User: How does this nanobody sit on its target, an archaeal DUF424 family protein?

Target: MQKEKFIAWLKQFSHPVGHTIAACDLPLLGRTLTLNSNGKEISVNAGFYGGKKVTKDELIFHLKRGDFLNLIGQEVVTTAEEIGAAHKESKVFLSSENDEEVPHVQVYKMKI

Starting nanobody: EVQLVESGGGLVQAGGSLRLSCVASGIDISNDILAWYRQPPGNERDWVATIVFDLTFYADSVKGRFTVSRDNAKNTLYLQMNSLEPEDTATYYCWDMVNEIWGQGTLVTVSS

In silico complex, binder last:
């Protein structure tokens, strides 16, 4: 695997029902964001998202293999949409303290 | 400090019911990956149930009899156990995957 620019933080959790992938854009780790629909605060918690830095190719590898995806940020959400791991209609929007709009999506890939 | 404390175990006759509680302190469990495991006497710890996002999953041996739930206001994970069988006898543990913390366990004994 060639090394390229890192674009995201990613952490994976292996549990009896599958793999959970938590990923966020690099600048977002540790920030508190606000859900636009109801004002609820969402923490980009390092314990959940802050595993390792990943390139786009590494992100794609994990997104394809994950059973549950929890993604925050334009880079990670757009990548998931591009590869078909997330539908554009599934995302919600958070706001930063600078009024930046931040997409967030949770995906469950049900197996039949 | 993060801590999980189970309660609600005890002696019950076959066919009976128990509700276990796992109270979390030092964390907000709203979006955590949480599970129940059990360790029968003289055996290894076995997976029982997992809650991921708002989805619940069960081992085949307990499906239809056990229900895992989460009360965010009380920061508590529950396991409702119905139609108990002697084979359900075990020490039950709650597990927080994100923080990698086990509870101390609560003993459930099902008599025939």
């Amino acid at each position: 695997m060639q090394k390229e620019k890192f674009i995201a933080w990613l952490k994976q959790f292996s549990h009896p029902v599958g793999h959970t992938i938590a990923a966020c854009d690099l600048p977002l780790l540790g920030r508190t964001l606000t859900l636009n629909s109801n004002g609820k605060e969402i923490s980009v918690n390092a314990g959940f998202y802050g595993g390792k830095k990943v390139t786009k190719d590494e992100l794609i590898f994990h997104l394809k293999r994950g059973d549950f995806l929890n993604l925050i940020g334009q880079e990670v959400v757009t990548t998931a949409e591009e590869i078909g791991a997330a539908h554009k209609e599934s995302k919600v929007f958070l706001s930063s303290e600078n009024d930046e709009e931040v997409p967030h999506v949770q995906v469950y890939k049900m197996k039949i | 400090e993060v801590q999980l404390v189970e309660s609600g175990g005890g002696l019950v006759q076959a066919g009976g019911s128990l509700r276990l509680s796992c109270v979390a302190s030092g964390i907000d469990i709203s979006n955590d990956i949480l599970a129940w495991y059990r360790q029968p006497p003289g055996n290894e710890r076995d997976w029982v149930a997992t809650i991921v996002f708002d989805l619940t999953f069960y081992a085949d041996s307990v499906k239809g009899r056990f229900t895992v739930s989460r009360d965010n206001a009380k920061n508590t994970l529950y396991l409702q156990m119905n139609s108990l069988e002697p084979e359900d006898t075990a020490t039950y543990y709650c597990w927080d995957m994100v923080n990698e913390i086990w509870g101390q366990g609560t003993l459930v004994t099902v008599s025939s």

Reply: It presents a largely hydrophobic face. Numbering each chain sequentially, without an antibody scheme, CDR1's I33 meets target F13, T20 and F48, and framework W47 covers target P16 and V17. In CDR2, V52, F53, L55 and F57 gather around target F68 and Y108, while CDR3's M97 and V98 share target F13. All structures and binding changes here are computed, not measured.

User: The starting design is the incumbent, the best so far. What does F53R do to it?

Reply: F53 rests against target F68, L69, N70 and Q106. With arginine, predicted affinity falls sharply, and no reliable pose emerges. A charge is probably costly in this partly nonpolar patch.

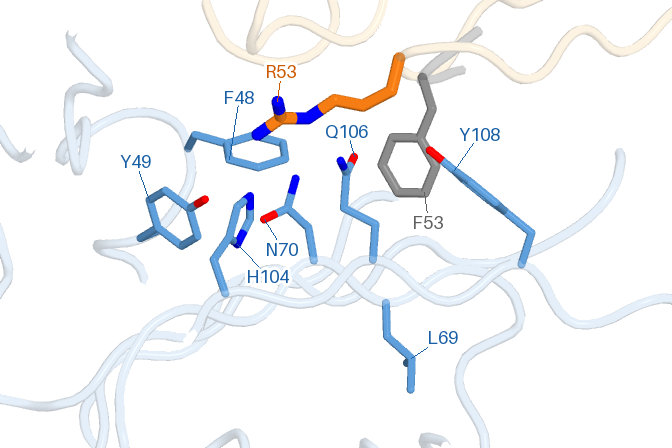
F53R near target L69, N70 and Q106, with the old side chain gray, the new one orange and target residues blue. Here and below, any dashes link polar atoms that lie close in one sampled model; the text follows the consensus of the predictions, so the two can differ.

User: And V98F, in CDR3?

Reply: V98 touches target F13 and F48. The variant is predicted to bind much worse, and its placement is uncertain. There may be too little room for another ring.

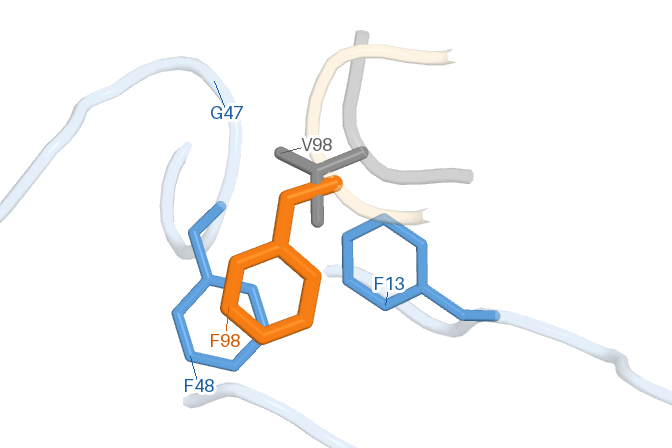
V98F with target F13, G47 and F48.

User: What about L55F/F57M?

Reply: L55 leans on target Y108, and F57 contacts target V17, F68 and Y108. Together the replacements are predicted to destabilize the complex severely, leaving no dependable pose. Losing the ring at 57 could be responsible, but this variant cannot separate the two.

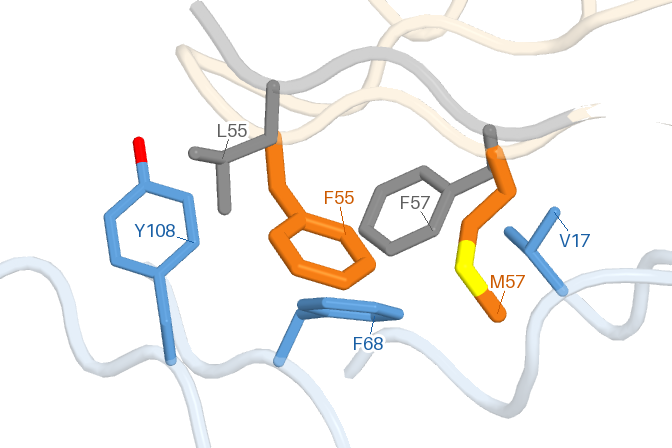
L55F/F57M with target V17, F68 and Y108.

User: How does V98I fare?

Reply: It adds one carbon to the valine beside target F13 and F48. Computed binding goes down steeply, with no trustworthy arrangement. Even a little extra bulk seems to be too much here.

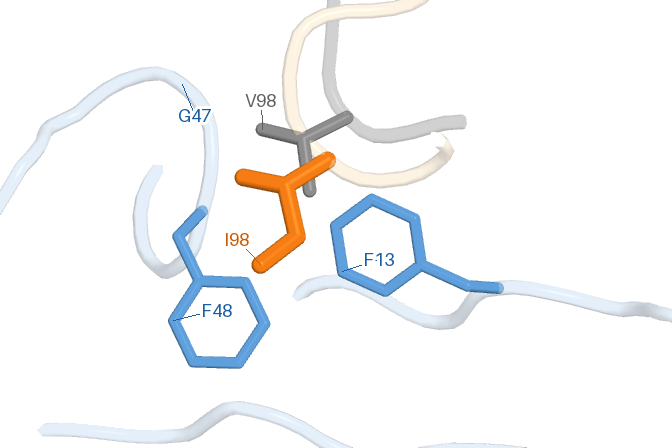
V98I beside target F13, G47 and F48.

User: What happens with T50S?

Reply: T50, in CDR2, only grazes target P16 and V17. Serine is predicted to bind far worse. It contacts and hydrogen-bonds to target H15, and binder F53 picks up target F48, but binder F57 loses target Y108. The hydrogen bond apparently fails to compensate for the missing methyl group and altered packing.

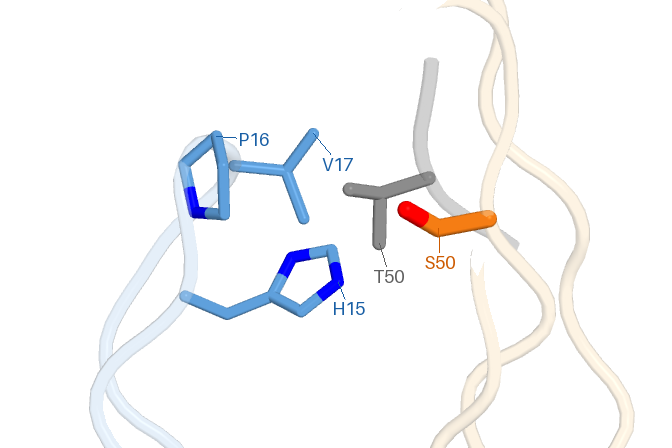
T50S with target H15, P16 and V17.

User: And L55Y?

Reply: Tyrosine replaces the leucine lying against target Y108. Predicted affinity is essentially unchanged, so the incumbent stays. The tyrosine meets the same partner, suggesting that a ring fits here but adds little.

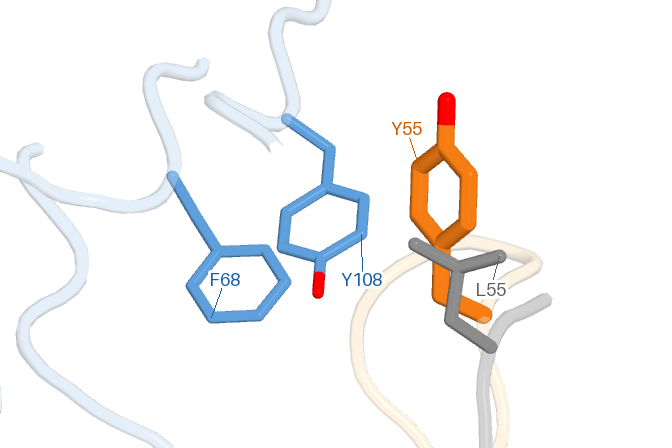
L55Y near target F68 and Y108.

User: What does F53G do?

Reply: It removes the side chain that meets target F68, L69, N70 and Q106. This is predicted to destabilize the complex greatly, and the pose becomes unreliable. Glycine probably leaves a gap and loosens the loop.

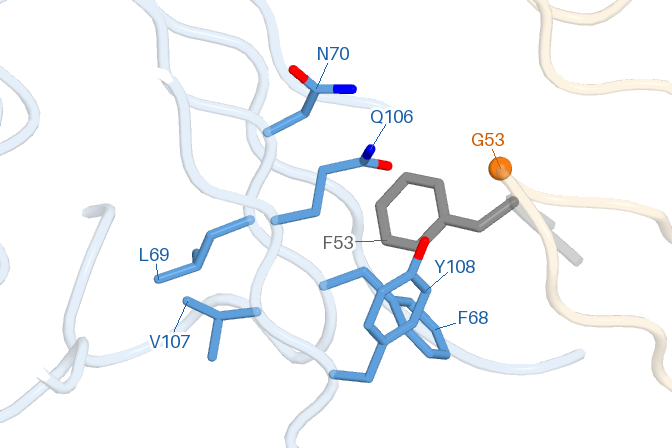
F53G with target F68, L69, N70 and Q106.

User: What about F57L?

Reply: F57 bridges target V17, F68 and Y108. With leucine, computed binding drops a long way and no convincing pose remains. Hydrophobicity alone seems insufficient, so the flat ring may matter.

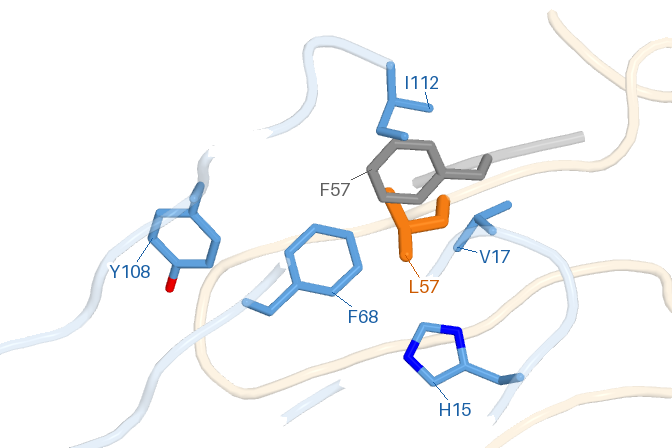
F57L among target V17, F68 and Y108.

User: How about I33L/V52G?

Reply: I33 contacts target F13, T20 and F48, while V52 touches target F68. The pair is predicted to bind much worse and cannot be placed with confidence. Either the shifted branch at 33 or the lost side chain at 52 could spoil the fit.

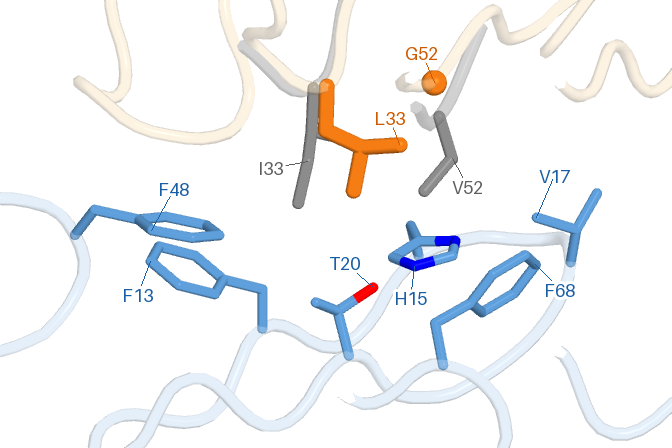
I33L/V52G laid onto the earlier design's pose, with target F13, T20, F48 and F68.

User: And F53N/F57Y?

Reply: Both phenylalanines touch target F68, with F53 also reaching target L69, N70 and Q106, and F57 target V17 and Y108. Predicted affinity falls heavily, and the binding geometry is unclear. Both replacements bring polar groups to nonpolar contacts, a plausible cost, though neither can be singled out.

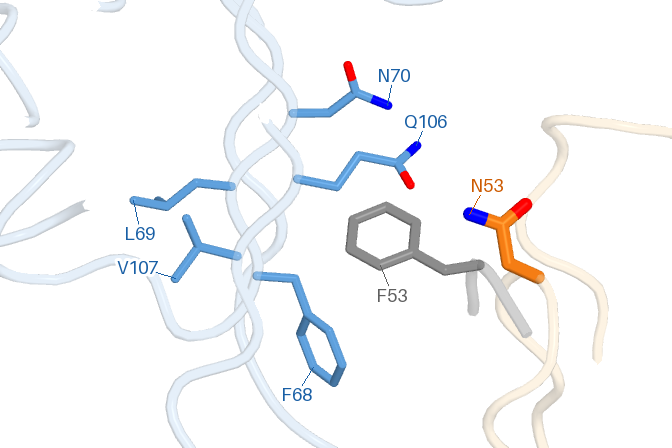
F53N from this variant, laid onto the earlier design's pose, near target F68, L69 and N70.

User: What comes of V52M/M97W?

Reply: V52 sits against target F68, and M97 runs along target F13, S14 and H15. Computed binding goes down. M52 keeps target F68 and adds T20, but W97 holds only target S14 and H15, and binder F53 loses target F68. The combined bulk may disturb existing packing.

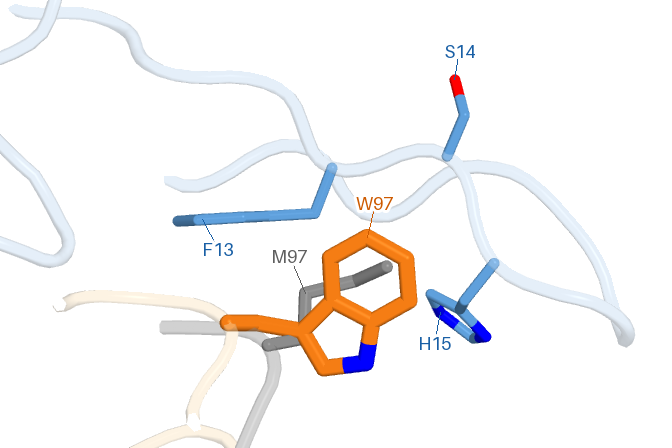
M97W from this variant, with target F13, S14 and H15.

User: What about L55M?

Reply: The leucine's partner is target Y108. Methionine is predicted to bind about equally well and is not carried forward. It reaches target F68 as well as Y108, so an extra contact need not bring a gain.

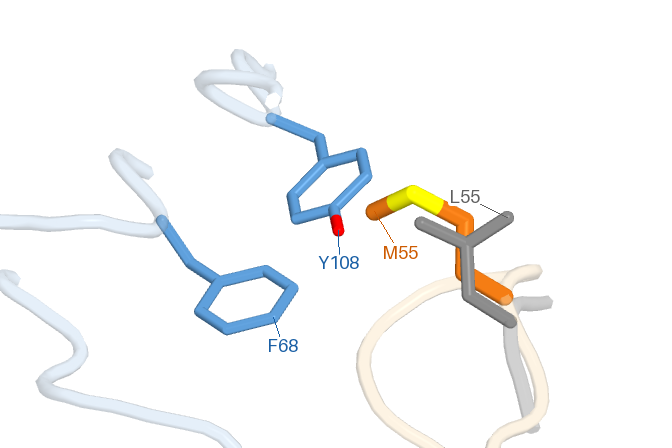
L55M with target F68 and Y108.

User: And L55I?

Reply: This moves the branch of the side chain touching target Y108. Computed binding holds roughly steady, and the incumbent remains. Isoleucine keeps that contact, presumably offering a similar nonpolar surface.

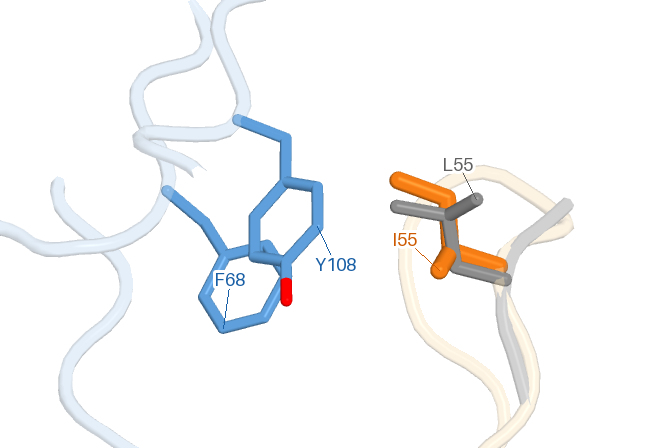
L55I beside target F68 and Y108.

User: How does V98L compare?

Reply: Leucine stands in for the valine against target F13 and F48. A large destabilization of the complex is predicted, without a credible pose. Phenylalanine, isoleucine and leucine all exceed valine in size, which points to a tight space.

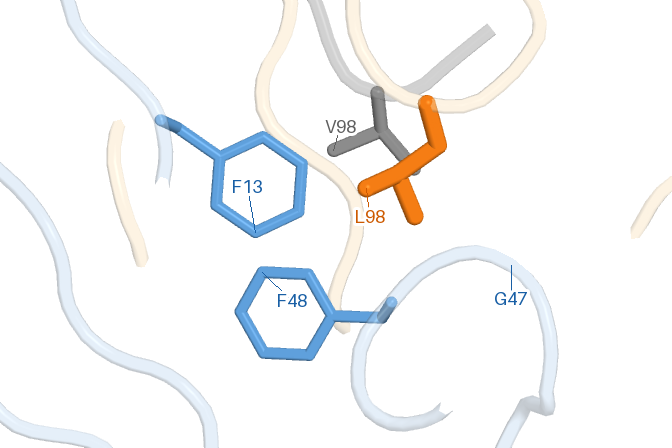
V98L near target F13, G47 and F48.

User: What about F57W?

Reply: It enlarges the ring that meets target V17, F68 and Y108. The variant is predicted to bind far worse, and its position is unresolved. Taken with the leucine result, this suggests the site needs phenylalanine's particular size and shape.

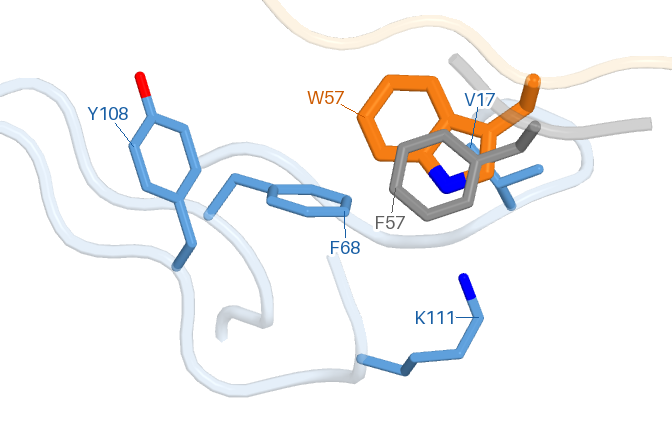
F57W with target V17, F68 and Y108.

User: And T50D?

Reply: Aspartate replaces the threonine that brushes target P16 and V17. Predicted affinity plunges, with no reliable pose. Shielding a negative charge from water beside these nonpolar residues is probably expensive.

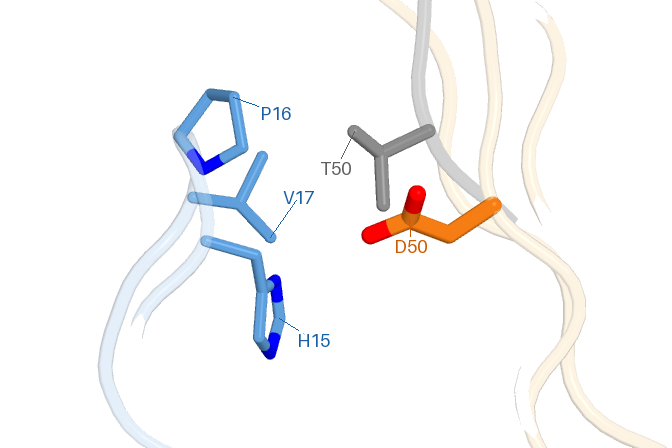
T50D near target H15, P16 and V17.

User: What does F53M/L55F do?

Reply: F53 contacts target F68, L69, N70 and Q106, and L55 contacts target Y108. This variant is predicted to bind better and becomes the incumbent. M53 keeps target F68 and Q106 while trading L69 and N70 for V107 and Y108, and F55 stays on target Y108. Flexible, nonpolar methionine may follow that strand more closely, although neither replacement appears alone to settle the credit.

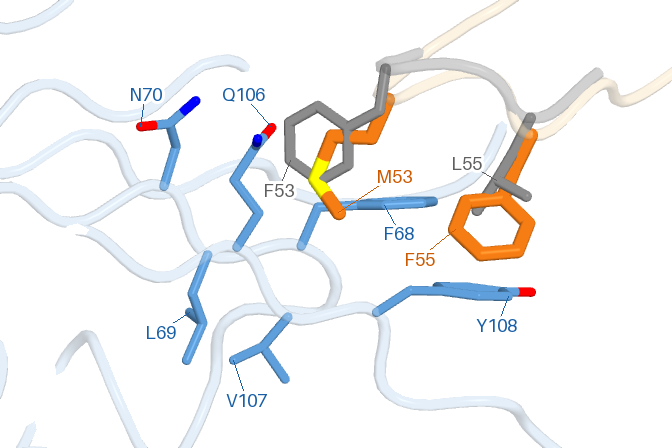
F53M/L55F with target F68, Q106, V107 and Y108.

User: What about F55I on that incumbent?

Reply: F55 lies against target Y108. With isoleucine, predicted affinity rises, so the incumbent now carries M53 and I55. The partner is still target Y108, and the contacts do not explain the gain. Since L55I is about neutral in the starting design, the preference may depend on the residue at 53.

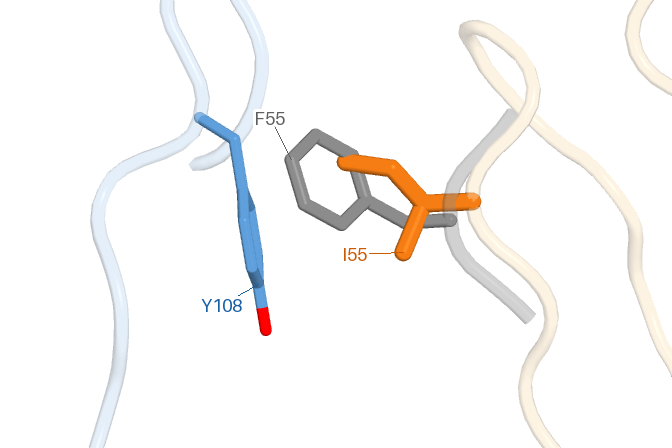
F55I beside target Y108.

User: And adding T50I?

Reply: T50 makes only glancing contact with target P16 and V17. Isoleucine is predicted to stabilize the complex and is kept. It packs against target H15 and V17, probably filling space that threonine leaves open. A preference for nonpolar bulk would also fit the serine and aspartate results.

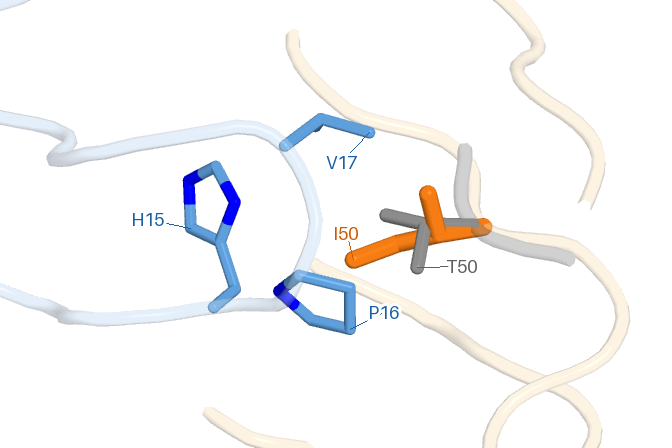
T50I with target H15, P16 and V17.

User: Which design comes out best overall?

Reply: The one carrying T50I/F53M/L55I. It is predicted to bind far better than the starting design, with a confidently modelled interface.

Final nanobody: EVQLVESGGGLVQAGGSLRLSCVASGIDISNDILAWYRQPPGNERDWVAIIVMDITFYADSVKGRFTVSRDNAKNTLYLQMNSLEPEDTATYYCWDMVNEIWGQGTLVTVSS

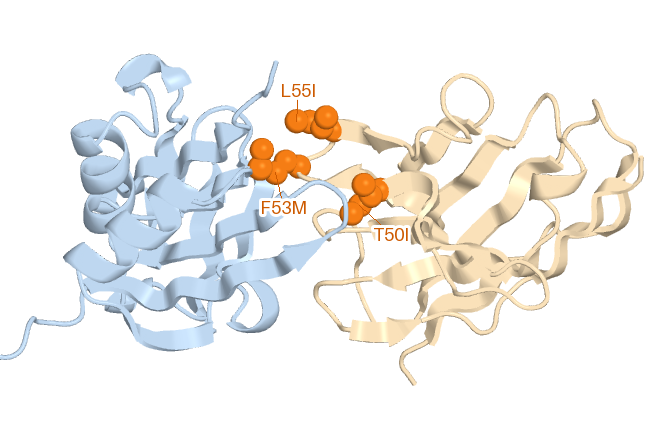
The whole final complex, target pale blue and binder pale orange, with side chains that differ from the start as orange spheres.

User: What does this target want from a binder?

Reply: The predictions favor closely fitted hydrophobic side chains. The binder should keep phenylalanine at 57, across target V17, F68 and Y108, and compact valine at 98, against target F13 and F48. Isoleucine suits 50, beside target H15 and V17. Methionine at 53, reaching target F68 and Q106 through Y108, does best paired with isoleucine at 55, a position that otherwise tolerates several sizable side chains against target Y108.

Binder I33, W47, V52 and M97 complete the interface, much of it along target F13 to T20. They are reasonable to retain, though W47 is never varied and the others change only in pairs.

The predictions argue against serine or aspartate at 50, arginine or glycine at 53, leucine or tryptophan at 57, and enlarging the side chain at 98. A new hydrogen bond or contact does not by itself raise predicted affinity, especially when packing is lost elsewhere.